Client: The target is mRNA interferase from Brevundimonas: MVQRGEIWWIKLDPTVGHKIRKTRPCVIVSPDAMNRSGASIIVPLTGGGAHRRFRVPASVQDKPGSAAVDQVRTVDHTRLGRRIGEADPRLLREVLAVLREMFED

The starting binder is: QSDEEIFKEVMKFMKKYKDDPDYADKVKKAIKKLIKKVKSPESRAALKMMLAIVEKAMEARADGGDDDDDDDQ

A model of the two together, with the target as the first chain:
Amino acid sequence: MVQRGEIWWIKLDPTVGHKIRKTRPCVIVSPDAMNRSGASIIVPLTGGGAHRRFRVPASVQDKPGSAAVDQVRTVDHTRLGRRIGEADPRLLREVLAVLREMFED
Amino acid sequence: QSDEEIFKEVMKFMKKYKDDPDYADKVKKAIKKLIKKVKSPESRAALKMMLAIVEKAMEARADGGDDDDDDDQ
């Protein structure tokens, strides 16, 4: 089942008018109660942008990259592809800390 | 009502209004009511994230898009 901290290939929505859909590795950050509901909150992993605000440095399939916390979004599980594995616990902790900072009152 | 059922209800609202011009307002209103009903702090935080994501999507459209896919060229 889908669990917090797992990394999955996820089909992300295309930009308006463009037919090219992007499948990216994404970290599941939603609690398991939500994951059991058939949807998750995810943070994409990207090959660049580590210098941008709300980005956390990360290894993406053994290459340097970042977790794009600013691109956090909710996805229905129909968009999930293959499970890649689990995020490094340090990465997950840092991503969650940035999420708290972004949304903290 | 369990936290899982609350998340299923939120997703039903999001799917119901996905093509509605008032999507953001209707979905935000539903999430705000349901935040009060969740039992765990983790579920409450997740609903707050979903609320912020809906609000951020409105702001992102007003500010224009950003293309991150080509940063590693």

All structures and binding effects here come from computation, not measurement.

In round one, is binding impaired by editing the binder's alanine 46 to leucine and methionine 49 to isoleucine?

Consultant: Yes, severely, the prediction says. Leu46 reaches beyond target Pro31 to Met34 and Ile41, but Ile49 keeps only Phe103, losing target Ile41 and Leu99. A shorter, branched side chain may not span this hydrophobic patch. The starting binder remains the current lead.

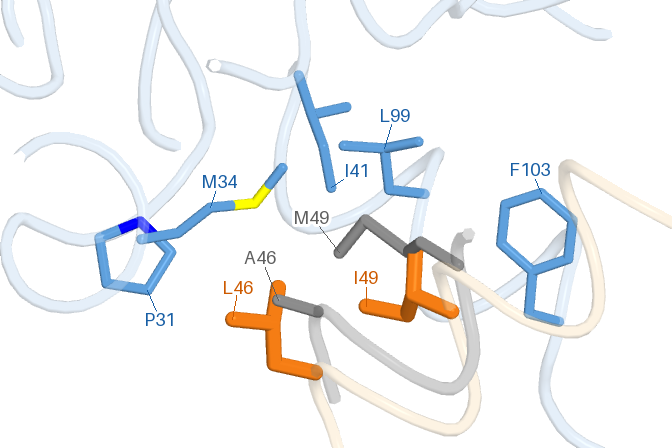
Alanine 46 to leucine and methionine 49 to isoleucine near target Pro31, Ile41 and Phe103, with old side chains gray, new ones orange and target residues blue. Here and below, any dashes link polar atoms that lie close in one sampled model; the text counts only contacts that most of the models share.

Client: Tell me what glutamate 4 to serine with phenylalanine 7 to tryptophan does to affinity.

Consultant: Lowers it sharply, as modelled. Ser4 gives up the salt bridge to target Arg36. Trp7 keeps target Ala33 and Met34 and adds Ser37, which binder Lys8 loses. Either lost charge pairing or added bulk could be responsible.

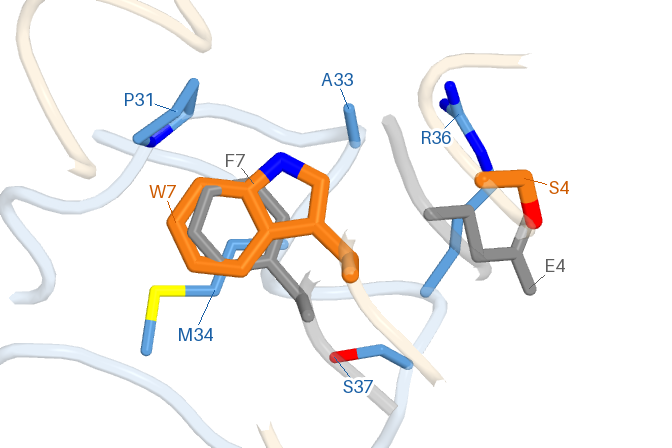
Glutamate 4 to serine and phenylalanine 7 to tryptophan near target Met34 and Arg36.

Client: What do lysine 8 to glutamate, alanine 46 to leucine and aspartate 72 to proline do to binding?

Consultant: They greatly weaken predicted binding. Lys8 originally rests against target Ser37 and Ala46 against Pro31, but this variant has no reliable placement, so contacts cannot explain it.

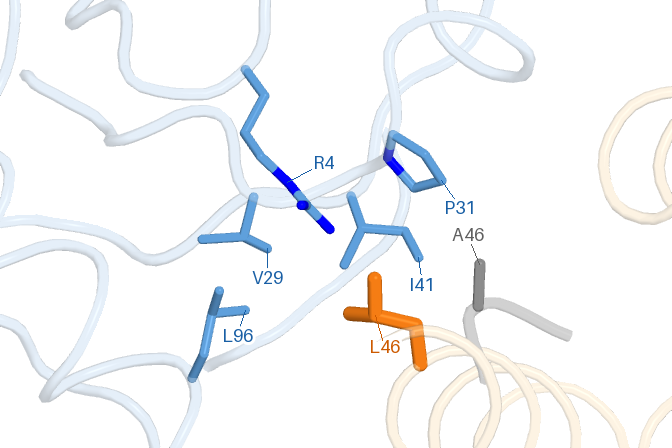
Alanine 46 to leucine near target Pro31 and Ile41.

Client: Predict the consequence of phenylalanine 7 to leucine, methionine 50 to leucine and aspartate 69 to glutamine.

Consultant: Probably weaker engagement. The binder shifts, Leu7 loses target Ala33, and neutral Gln69 forfeits the salt bridge to target Arg24. Leu50 retains methionine's partners, target Met34 and Ile41, making it the less obvious suspect.

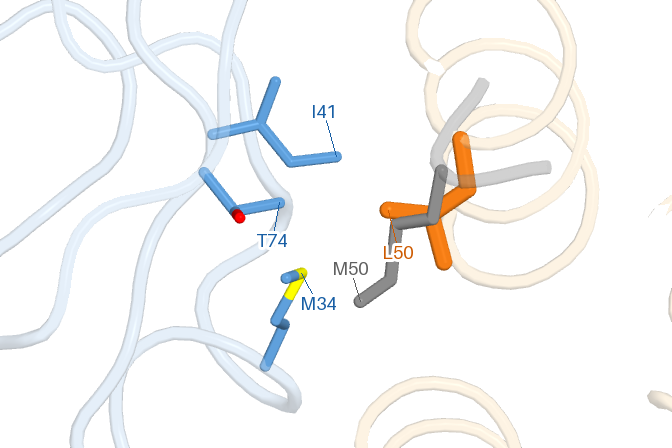
Methionine 50 to leucine near target Met34 and Ile41.

Client: Do serine 43 to glutamate and aspartate 71 to tyrosine strengthen the binder's hold?

Consultant: No, predicted binding gets weaker. Both positions go from glancing contact to packing, Glu43 against target Ala33 and Tyr71 against Pro25, Thr46 and Gly47. However, binder Lys56 loses its hydrogen bond to the backbone of target Asp70, which may offset that.

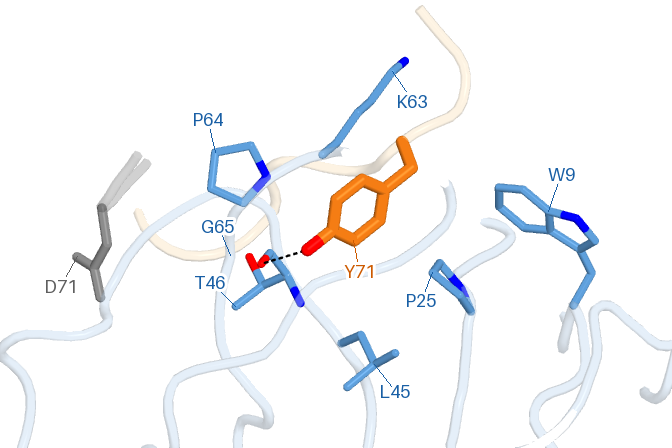
Aspartate 71 to tyrosine near target Pro25 and Thr46.

Client: Is binding impaired by alanine 52 to glycine, lysine 56 to arginine and aspartate 71 to glutamine?

Consultant: Not at all; it's predicted to be enhanced, and this becomes the current lead. Gly52 largely withdraws from target Phe103, while Arg56 settles against that ring and keeps the Asp70 backbone bond. Arginine's flat, charged tip suits aromatic rings, though the credit is shared. Gln71 only grazes target Lys22.

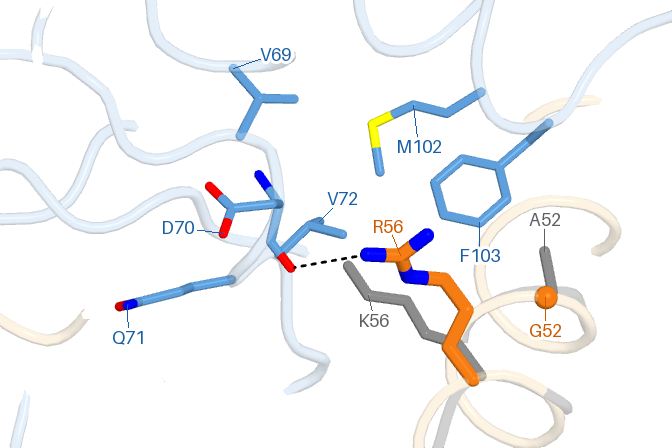
Lysine 56 to arginine and alanine 52 to glycine near target Asp70 and Phe103.

Client: Tell me what glutamate 4 to glycine, isoleucine 53 to glutamine and aspartate 68 to tryptophan do to affinity.

Consultant: They lower predicted affinity steeply. The binder moves, and the salt bridges to target Arg36 and Arg24 vanish. Gln53 trades packing on target Val72 for hydrogen bonds to Thr74. Trp68 spreads over target Leu12, Lys22, Arg24 and Arg73, apparently without compensating.

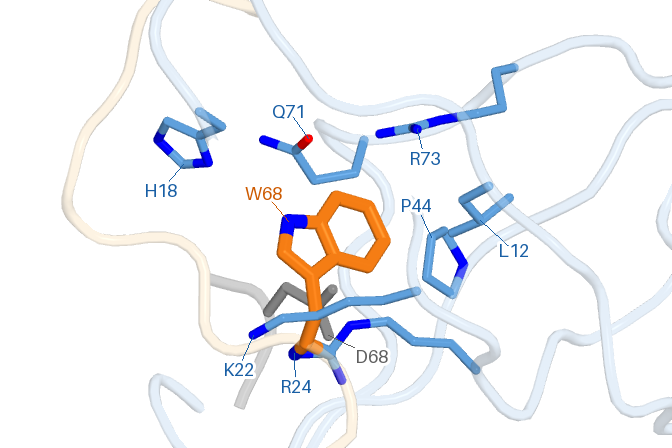
Aspartate 68 to tryptophan near target Leu12, Arg24 and Arg73.

Client: What do lysine 15 to arginine, methionine 49 to phenylalanine and isoleucine 53 to histidine do?

Consultant: They weaken modelled binding badly. Arg15 still pairs with target Asp76, and Phe49 adds target Val72, but His53 scarcely reaches Val72 and loses Arg73. The binder shifts, pulling its Arg56 off target Asp70 and Phe103. The neighboring rings may fit poorly here.

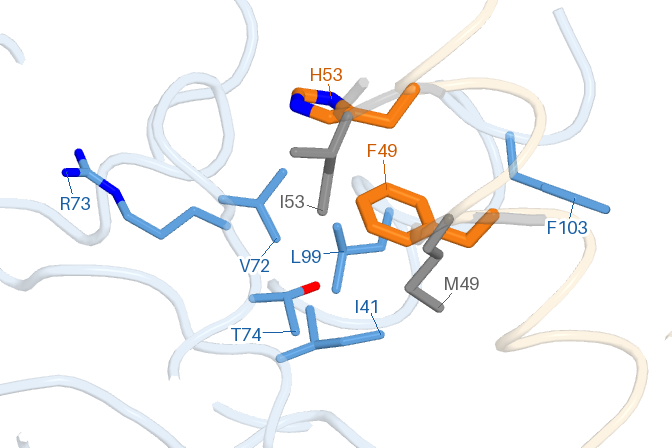
Methionine 49 to phenylalanine and isoleucine 53 to histidine near target Val72 and Phe103.

Client: Predict the consequence of methionine 11 to lysine, lysine 15 to histidine and arginine 56 to histidine.

Consultant: Probably no change in engagement, so the current lead stays. Lys11 leaves target Ala39 and Thr74 but takes over the Asp76 salt bridge that His15 drops, perhaps compensating. His56 loses target Phe103 and just brushes Asp70, suggesting arginine is not essential.

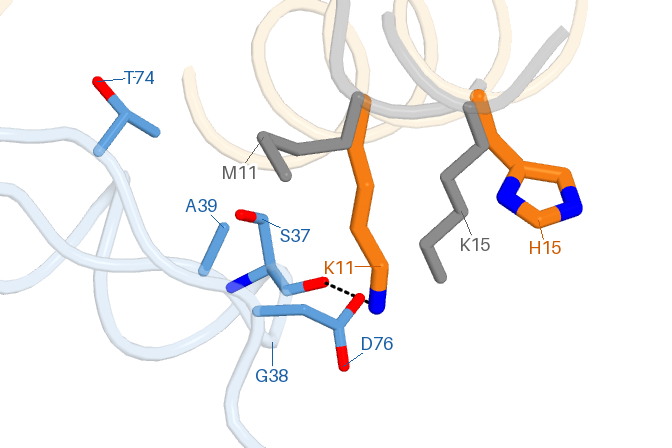
Methionine 11 to lysine and lysine 15 to histidine near target Ala39 and Asp76.

Client: Do methionine 11 to isoleucine and aspartate 72 to leucine strengthen the hold?

Consultant: Yes, they strengthen predicted binding, and both join the current lead. Ile11 keeps target Ala39 but loses Thr74, Leu72 has no stable partner, and binder Arg56 loses its backbone bond. These contacts don't explain the gain.

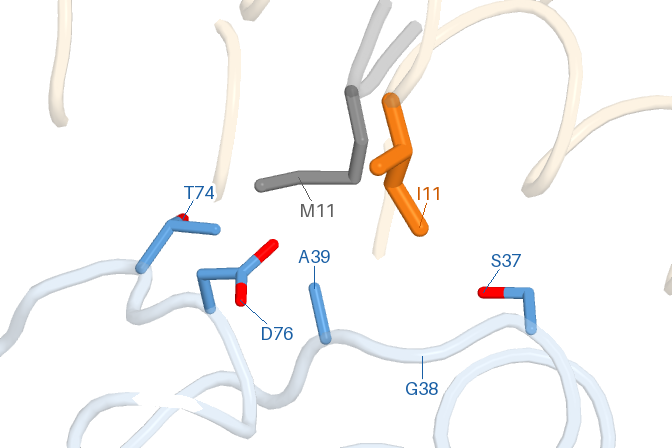
Methionine 11 to isoleucine near target Ala39 and Thr74.

Client: Is binding impaired by glutamate 42 to lysine, isoleucine 53 to methionine and aspartate 68 to leucine?

Consultant: Yes, heavily, by prediction. Of the original residues, only Ile53 packs firmly, against target Val72 and Arg73. The variant finds no dependable docking position, leaving the cause open.

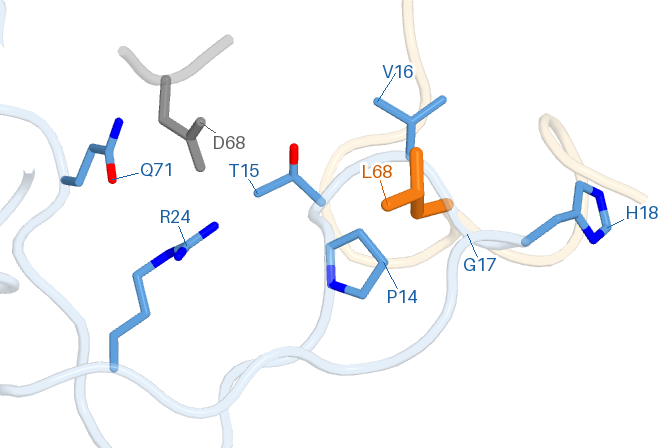
Aspartate 68 to leucine, overlaid on the current lead's pose, near target Arg24 and Gln71.

Client: Tell me what phenylalanine 7 to leucine, lysine 8 to methionine and aspartate 68 to leucine do to affinity.

Consultant: They lower it greatly in the model. Leu7 and Met8 keep their predecessors' partners, target Ala33, Met34 and Ser37, and Leu68 gains target Arg24, Pro44 and Gln71. Losing the ring or the positive charge may matter, but the contacts don't show it.

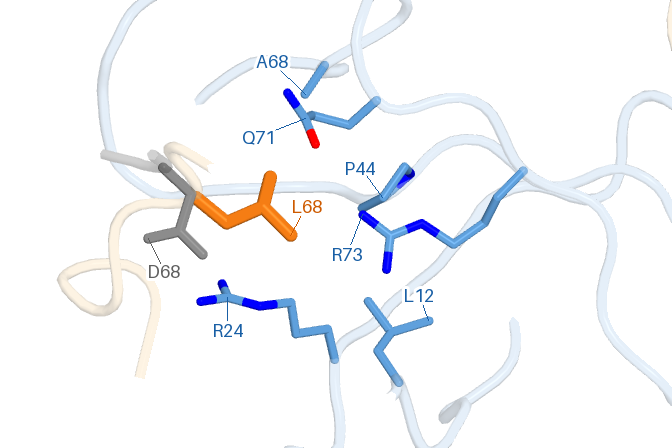
Aspartate 68 to leucine near target Arg24, Pro44 and Gln71.

Client: What do isoleucine 31 to leucine and aspartate 69 to asparagine do to binding?

Consultant: Nothing notable; predicted binding holds steady despite a shifted pose. Position 31 has no lasting target contact either way, and Asn69 sheds only faint contact with target Thr46 and Gly48. Neither edit is kept.

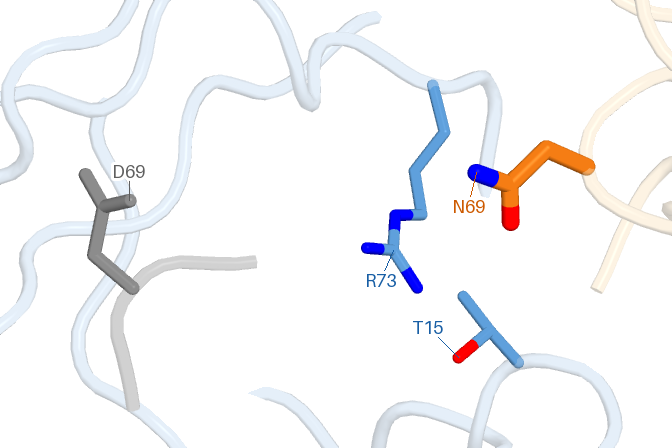
Aspartate 69 to asparagine near target Thr15 and Arg73.

Client: Predict the consequence of isoleucine 53 to methionine with aspartate 69 to asparagine.

Consultant: Probably no change, and the current lead stands. Met53 keeps target Val72 and Arg73 and adds Ile41, while Asn69 stays free. A flexible hydrophobic side chain seems acceptable here, so Met53 alone is unlikely to explain round eleven.

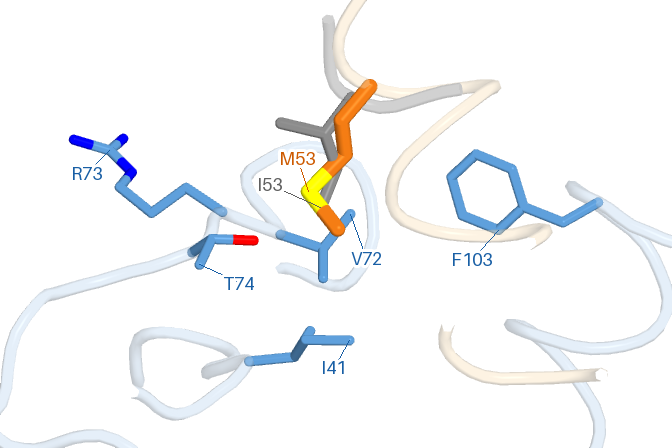
Isoleucine 53 to methionine near target Ile41, Val72 and Arg73.

Client: Do glutamate 42 to lysine and aspartate 66 to lysine strengthen the hold?

Consultant: No, predicted binding stays roughly where it was, and neither is kept. The pose shifts, and Lys42 packs against target Pro31 but sits near positively charged Arg4, effects that may cancel. Position 66 remains unengaged.

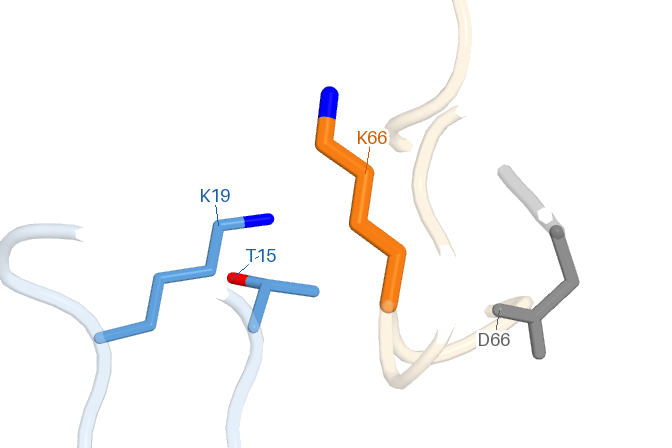
Aspartate 66 to lysine near target Thr15 and Lys19.

Client: Is binding impaired by glutamate 42 to lysine, aspartate 66 to lysine and aspartate 69 to asparagine?

Consultant: No, it's preserved in the prediction, leaving the current lead in place. Lys42 again meets target Pro31 and Arg4, and binder Arg56 regains its backbone bond. Lys66 and Asn69 lack steady partners, so these tail charges look dispensable.

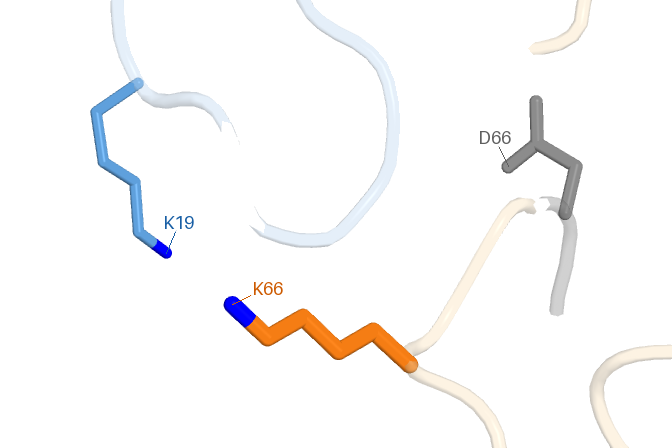
Aspartate 66 to lysine near target Lys19.

Client: Tell me what phenylalanine 7 to tryptophan, isoleucine 11 to methionine and glutamate 42 to arginine do to affinity.

Consultant: They cut predicted affinity sharply. Trp7 still meets target Ala33 and Met34, and Met11 still meets Ala39. Arg42 presses against target Pro31 and like-charged Arg4. Repulsion could contribute, although lysine was tolerated there; so could tryptophan's bulk or undoing Ile11.

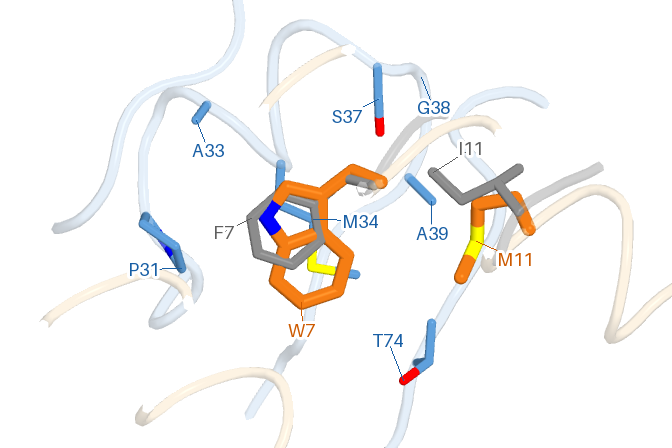
Phenylalanine 7 to tryptophan and isoleucine 11 to methionine near target Met34 and Ala39.

Client: What do aspartate 68 to leucine and aspartate 69 to asparagine do to binding?

Consultant: Nothing notable is predicted, and neither is kept. The pose shifts: Leu68 stays unengaged, Asn69 skims target Asp13, Pro14 and Thr15, and binder Leu72 finds target Thr74, Val75 and Asp76. Tolerance of Leu68 suggests round twelve's loss involves positions 7 or 8.

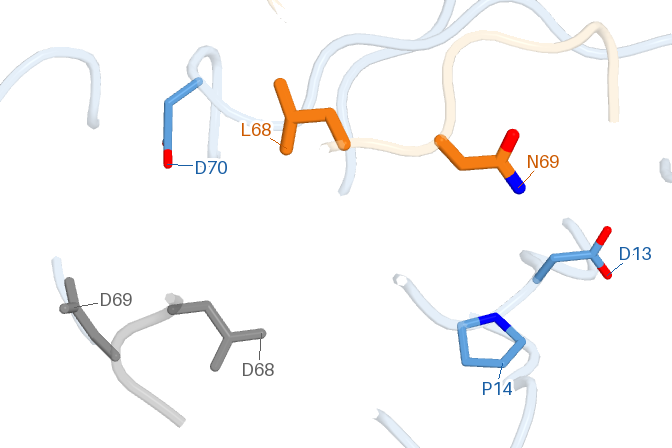
Aspartate 68 to leucine and aspartate 69 to asparagine near target Asp13 and Pro14.

Client: Which design is best overall?

Consultant: Round ten's, carrying Ile11, Gly52, Arg56, Gln71 and Leu72. It has a confidently modelled interface and far better predicted binding than the start: QSDEEIFKEVIKFMKKYKDDPDYADKVKKAIKKLIKKVKSPESRAALKMMLGIVERAMEARADGGDDDDDQLQ

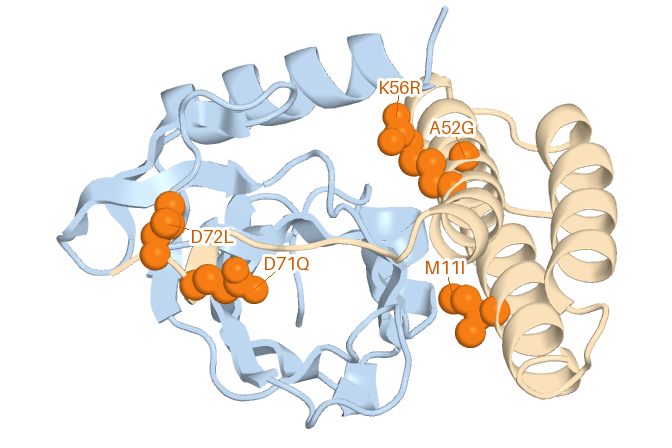
The final complex, with the target pale blue, the binder pale orange and changed side chains as orange spheres.

Client: What does this target want from a binder?

Consultant: The predictions favor a hydrophobic center across the first and third helices. Binder Phe7 covers target Ala33 and Met34, Ile11 meets Ala39, and small Ala46 faces Pro31. Flexible Met49 spans target Ile41, Leu99 and Phe103, and Met50 bridges Met34 and Ile41. Position 53 suits isoleucine or methionine against target Val72 and Arg73.

Around that center, they favor charged side chains: binder Glu4 pairing with target Arg36, Lys8 against Ser37, a lysine reaching Asp76, Arg56 on Phe103, and a tail aspartate, here binder Asp70, pairing with target Arg24.

They disfavor replacing Phe7 or Met49, enlarging Ala46, removing the charge of Glu4 or Lys8, and making position 53 polar, although each was tried only alongside other edits. Extra tail contacts alone are no reason to expect tighter binding.